Side-chain edits in a nanobody directed at a Thermaceae PepSY domain

The surface covered by the nanobody comprised the end of a helix, the loop following it and neighbouring strands of a PepSY domain-containing protein from Thermaceae. All structures and changes in binding described here came from computation, not from experiment.

Target sequence: MGLEQALEVAQRYLEQRPEPYKAELKYKRREGWLVWEFRLGGFEVWVDAQNGRVNYLRPRPIPPHARRPHLPFQQALSLARTLVPQVEKLELKPKEGLLIWEVRGGPQEIWLDAQSGRVLRRNP

Starting nanobody sequence: QVQLQESGGGLVQAGSSLRLACAATGSIDIILRMGWYRQAPGKQRGMVAIIKLLGSTKYADSVKGRFTISRDNAKNTVYLQMNSLKPEDTATYYCHARIQNPVGGGPVLFDYWGQGTQVTVSS

Modelled complex:
């Protein structure tokens, strides 16, 4: 299941709609699960990418960098989709003195300036 | 294995205030929401007020501005402050909680209800 579908599942489970500062498609080796891992609203949530169930919900304090001004997740996701065919990671991070939205899709890794959305780095 | 215990009900005059409390005890992982429902004789049980995990609240239109829901997370307790009570508020008030507890390979949601506490508002 895709990122937005999984996010909807997480938000329905919470019965509230916080925007994430992290979404990542991950294989959890210990559990044997392919999940969408979200960090949102002071929680970490895993949505099973295969069956669409919430497999995990635990408190995760919002880091200081996520409280600084930045483009909302949905706006960053829209930009990321113009750059990679399938977004597998979108995470707000401090990197090299900047606040970025880190994007991963297939072999590509992209840094978006967290305020302007300008592409700062693209690899390859 | 979760128990909800209501307290604070009683008989009061119209215009008075009451404060209900509901404590959740037992095997509690994460409370996704807690709240109050009420049922008068011959009526269906209806939502009064709820508070959700991230702090948002919802109220029935008939109680907005008069009732306030709050919680104490350390005590797994929710409160309903009922001001400007009217005879129409007379009902049995039930605490409800939706709680996540792990079962087998992951979290499962359970709904729990208290036994109810009577609120009677006389003219």
């Amino acid at each position: 299941m895709g990122l937005e579908q999984a996010l909807e599942v997480a938000q329905r489970y919470l019965e509230q709609r916080p925007e994430p500062y992290k979404a990542e498609l991950k294989y959890k080796r210990r559990e044997g699960w392919l999940v969408w891992e979200f960090r949102l609203g002071g929680f970490e949530v895993w949505v099973d990418a295969q069956n669409g169930r919430v497999n995990y919900l635990r408190p995760r304090p919002i880091p200081p960098h996520a409280r600084r001004p930045h483009l909302p997740f949905q706006q960053a996701l829209s930009l990321a989709r113009t750059l990679v065919p399938q977004v597998e990671k979108l995470e707000l991070k401090p990197k090299e003195g900047l606040l970025i939205w880190e994007v991963r899709g297939g072999p590509q890794e992209i840094w978006l300036d967290a305020q302007s959305g300008r592409v700062l780095r693209r690899n390859p | 294995q979760v128990q909800l215990q209501e307290s604070g009900g009683g008989l009061v005059q119209a215009g008075s205030s009451l404060r209900l409390a509901c404590a959740a005890t037992g095997s509690i992982d994460i409370i996704l929401r807690m709240g109050w429902y009420r049922q008068a004789p011959g009526k269906q049980r209806g939502m009064v007020a709820i508070i959700k995990l991230l702090g948002s609240t919802k109220y029935a239109d008939s109680v907005k501005g008069r009732f306030t829901i709050s919680r104490d997370n350390a005590k797994n307790t929710v409160y309903l402050q009922m001001n400007s009570l009217k005879p129409e508020d007379t009902a049995t008030y039930y605490c409800h909680a939706r709680i996540q507890n792990p079962v087998g390979g992951g979290p499962v949601l359970f709904d729990y209800w208290g036994q109810g506490t009577q609120v009677t508002v006389s003219s």

Residues were numbered sequentially along each chain, without an antibody numbering scheme. Target residues are labelled as such, and all others belong to the nanobody. Each variant was made from and compared with the parent, meaning the best design up to that point.

R33K in CDR1, combined with P107R in CDR3, was predicted to hurt binding severely. In the parent, R33 formed a salt bridge with target E15, and P107 rested against target N55. The variant could not be placed reliably on the target, so its contacts were unknown and neither edit could be singled out.

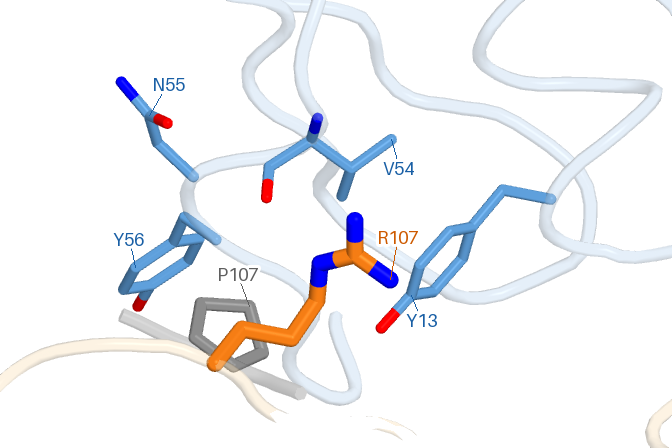
P107R near target Y13, V54, N55 and Y56, overlaid on the parent's pose, with the old side chain gray, the new one orange and target residues blue. In every panel, a dashed line is a polar contact in that particular model; the description keeps to bonds found in a majority of the models.

For the Q100W variant in CDR3, predicted binding deteriorated sharply. Q100 had hydrogen-bonded to target Y13 while lying against target L57, and with tryptophan no dependable binding mode emerged. The rigid indole may have been too large for a space suited to a slender amide.

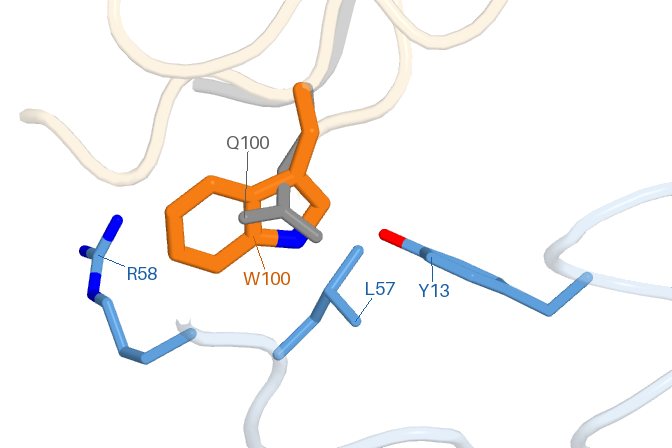
Q100W overlaid on the parent's pose, with target Y13, L57 and R58.

With Q100K and L109I, both in CDR3, computed binding strength was far lower than for the parent. Both original residues had contacted target Y13, and the variant's placement was uncertain. Lysine cannot accept a hydrogen bond as glutamine can, and would bring positive charge near target R58, although the isoleucine could also have contributed.

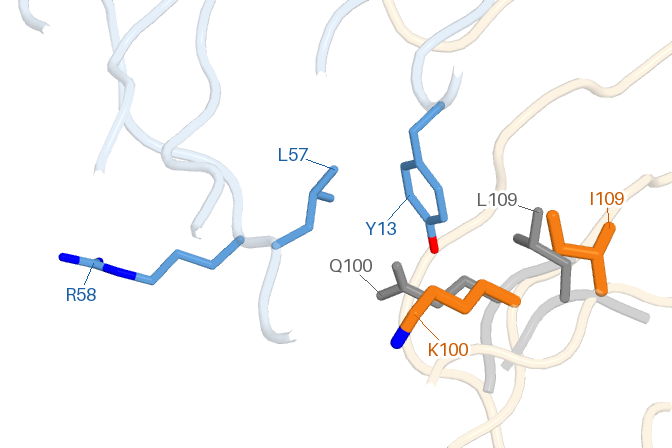
Q100K and L109I with target Y13, L57 and R58.

The prediction for P107L alone was favorable. Proline had touched only target N55, whereas leucine lay along target V54, N55 and Y56. Its longer nonpolar side chain presumably covered more of this strand and the adjoining loop. This variant became the parent.

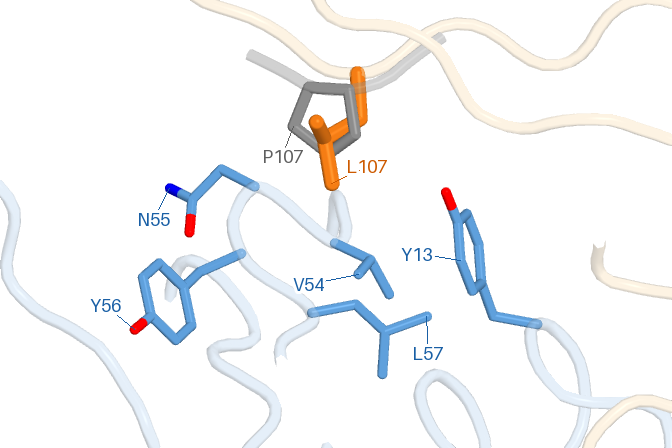
P107L with target Y13, V54, N55, Y56 and L57.

G105I with L107W, both in CDR3, appeared in the model to weaken binding greatly. G105 had only grazed target W33, while L107 had covered target V54 to Y56. No trustworthy complex was obtained. Added bulk at either position, or the loss of glycine's flexibility, may have disturbed the loop.

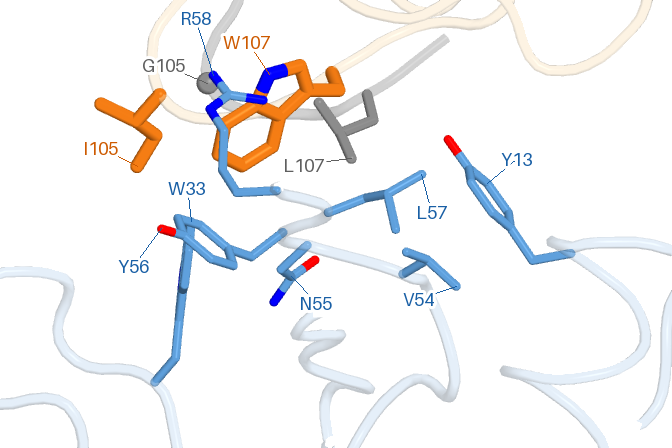
L107W and G105I with target W33, V54, N55 and Y56.

For the variant carrying L109V and D111H in CDR3, predicted binding improved. Valine preserved the contact with target Y13, and neither residue at 111 engaged the target consistently. Elsewhere in CDR3, R98 gained a hydrogen bond to the target Y13 backbone and packing against target E15. The benefit may therefore have been indirect, and could not be assigned to one edit. Both were carried forward.

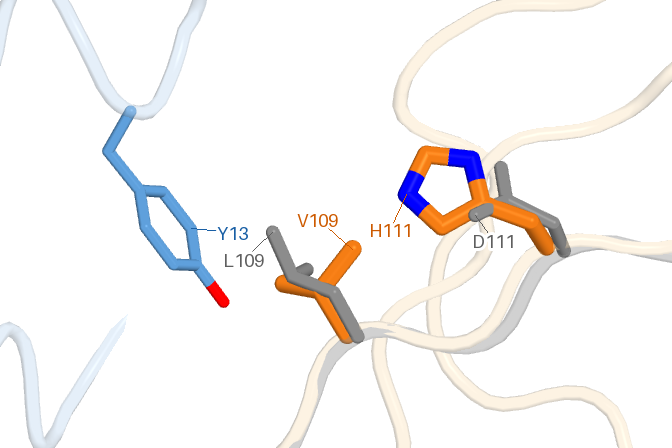
L109V and D111H with target Y13.

With R33A, binding was expected to be much weaker than for the parent. Arginine had lain against target E15 and paired with its charge, whereas alanine made no lasting contact. A new backbone hydrogen bond from G55 to target Q16 evidently did not compensate, suggesting that the salt bridge was a major anchor.

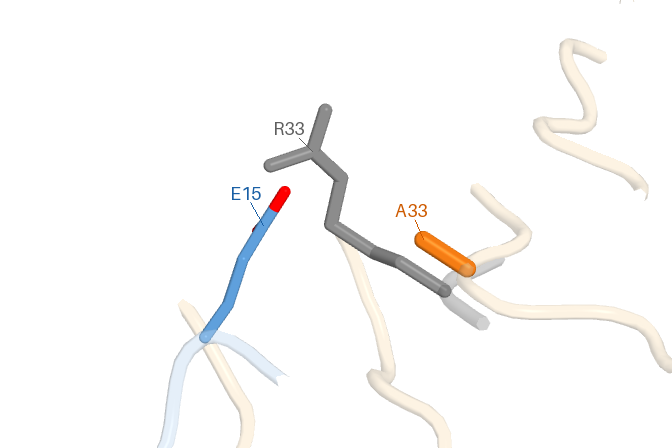
R33A with target E15.

R98Y was judged worse in the prediction. R98 had formed a salt bridge with target E15 and a hydrogen bond to the target Y13 backbone, but tyrosine only brushed the glutamate. A neutral ring was probably a poor substitute for a flexible, positively charged donor. The parent was retained.

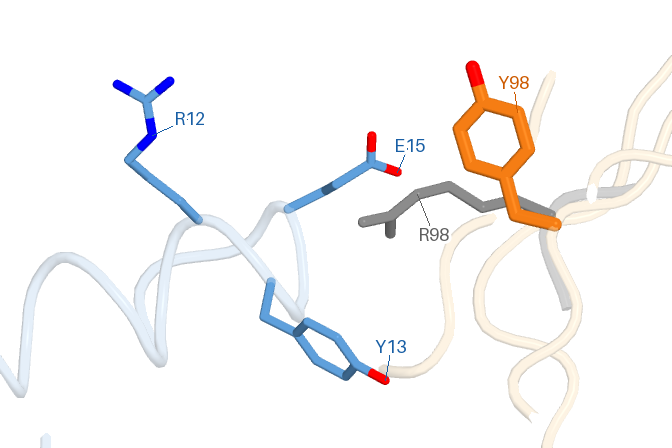
R98Y with target R12, Y13 and E15.

L32I in CDR1, together with Q100R, was predicted to impair binding heavily. L32 and Q100 had both engaged target Y13, and the variant found no convincing position on the target. The edits were not separated, but the result matched the earlier replacements of Q100.

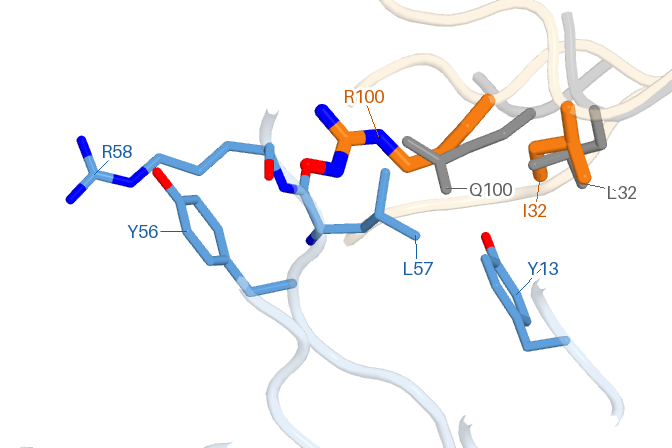
Q100R and L32I with target Y13, Y56, L57 and R58.

For the CDR2 variant with L53F and S56N, modelled binding declined steeply. Phenylalanine kept leucine's contact with target F43 and also reached target P59, while asparagine hydrogen-bonded to target Q16, which serine had scarcely touched in this parent. However, L107 lost contact with target V54. The larger ring may have shifted the nanobody, but the contacts did not account for so large a decline.

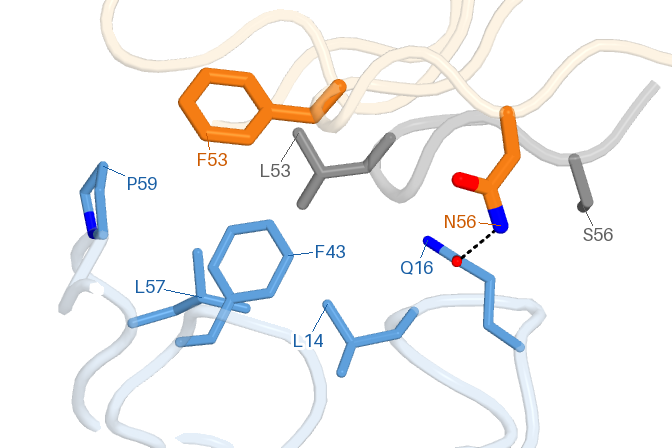
L53F and S56N with target L14, Q16, F43, L57 and P59.

With L54Y and S56Y, computed binding strength fell far below that of the parent. L54 had nestled among target Q16, P18, G41 and F43, with S56 at the fringe of target Q16. The variant's orientation could not be established, possibly because the added rings crowded this part of CDR2.

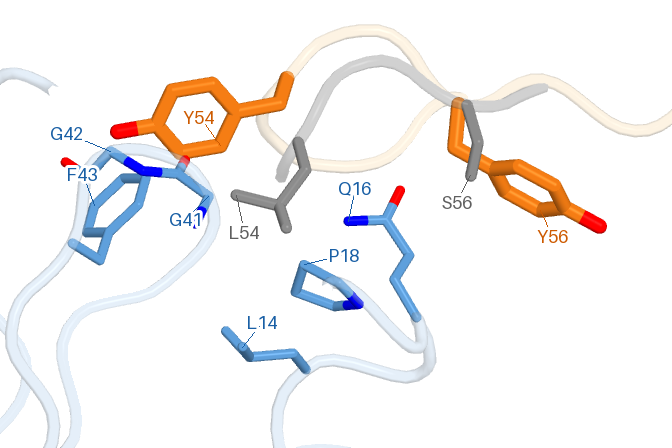
L54Y and S56Y overlaid on the parent's pose, with target Q16, P18, G41 and F43.

The prediction for K52S with L53F, both in CDR2, was much worse. K52 had lain along target E15 and Q16 and hydrogen-bonded to the target E15 backbone; serine offered only a hydrogen bond to target Q16. F53 again touched target F43 and P59. Meanwhile, L32 lost contact with target Y13, L54 with target P18, and L107 with target V54. That last loss accompanied both L53F variants, hinting that the ring altered how the nanobody sat.

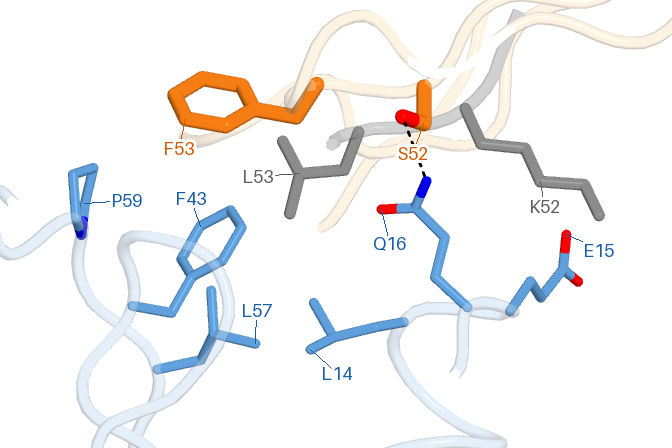
L53F and K52S with target L14, E15, Q16, F43 and P59.

D29E in CDR1, paired with L53I, appeared in the model to be very damaging to binding. Glutamate kept the salt bridge that aspartate had made with target R58, and isoleucine retained target F43 while adding target L14. These contacts left the outcome unexplained.

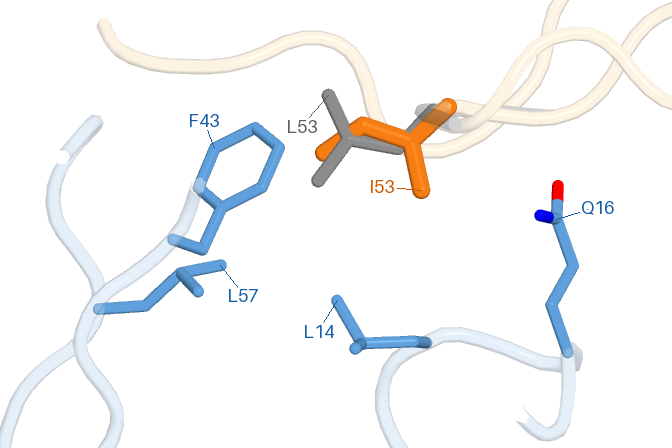
L53I with target L14, Q16, F43 and L57.

For the Q100Y variant, predicted binding worsened markedly. Glutamine's contacts with target Y13 and L57 gave way to an unresolved binding mode. Since aromatic and basic replacements had all fared poorly, the site probably depended on the size and hydrogen bonding of the neutral amide.

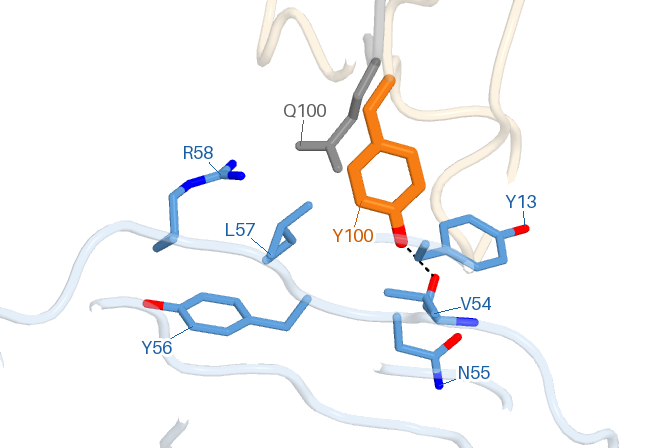
Q100Y with target Y13, Y56, L57 and R58.

With K52R in CDR2 and V108E in CDR3, binding was expected to be stronger than for the parent. Arginine reproduced lysine's contacts with target E15 and Q16, including the backbone hydrogen bond. V108 had made no persistent contact, whereas glutamate formed a salt bridge with target R53. That charge pair was a plausible source of the gain, although neither edit was tested alone. Both entered the parent.

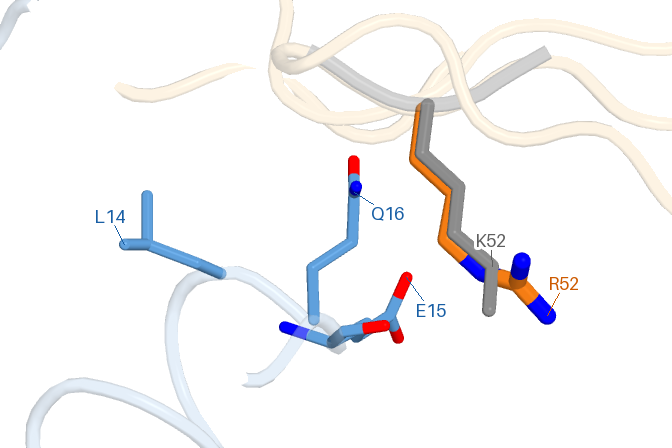
K52R with target L14, E15 and Q16.

L54Y with R98H was rated far worse in the prediction. Tyrosine kept leucine's packing partners, added target L14 and exchanged a backbone hydrogen bond to target Q16 for one to the target L40 backbone. S56 no longer lay against target Q16. Histidine hydrogen-bonded to target E15 but lacked arginine's salt bridge and its bond to the target Y13 backbone. Losing the charge pair likely mattered, as with R98Y, though the tyrosine may have shared responsibility.

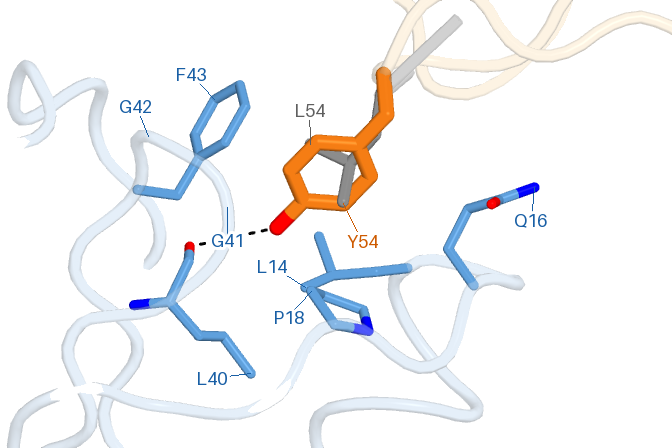
L54Y with target L14, Q16, P18, L40, G41 and F43.

L32I with L107N was predicted to reduce binding considerably. Isoleucine still touched target Y13 and added target L14. Asparagine hydrogen-bonded to the backbone of target V54 and N55, but gave up leucine's packing along target V54 to Y56 and its backbone hydrogen bond to target R53. R98 also lost its bond to the target Y13 backbone. Polar bonds may have been poor compensation for nonpolar coverage, although L32I was not excluded as a cause.

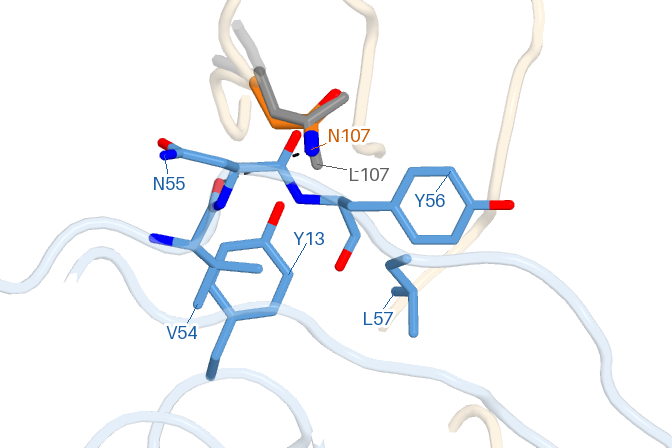
L107N with target Y13, V54, N55, Y56 and L57.

The best design carried K52R, P107L, V108E, L109V and D111H. Its interface was modelled with confidence, and its predicted binding was far better than that of the starting nanobody.

Final nanobody sequence: QVQLQESGGGLVQAGSSLRLACAATGSIDIILRMGWYRQAPGKQRGMVAIIRLLGSTKYADSVKGRFTISRDNAKNTVYLQMNSLKPEDTATYYCHARIQNPVGGGLEVFHYWGQGTQVTVSS

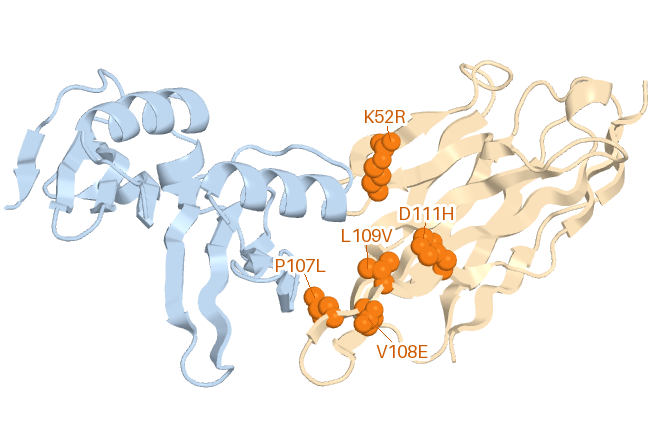
The final complex, with the target pale blue, the nanobody pale orange and side chains differing from the start as orange spheres.

Overall, the predictions favored arginines at 33 and 98 around target E15, glutamine at 100 against target Y13 and L57, and leucine at 107 along target V54 to Y56. Each was supported by a single edit. Evidence from paired edits also favored a long basic residue at 52 beside target E15 and Q16, glutamate at 108 opposite target R53, and valine at 109 against target Y13, accompanied by H111. The best design further kept D29 paired with target R58, I30 against target L57, L32 against target Y13, S56 beside target Q16, and leucines at 53 and 54 over target F43.

The predictions argued against removing positive charge near target E15 or replacing Q100 and, less directly, against aromatic rings at 53, 54 or 107 and polar residues at 107. Additional contacts alone did not ensure better predicted binding.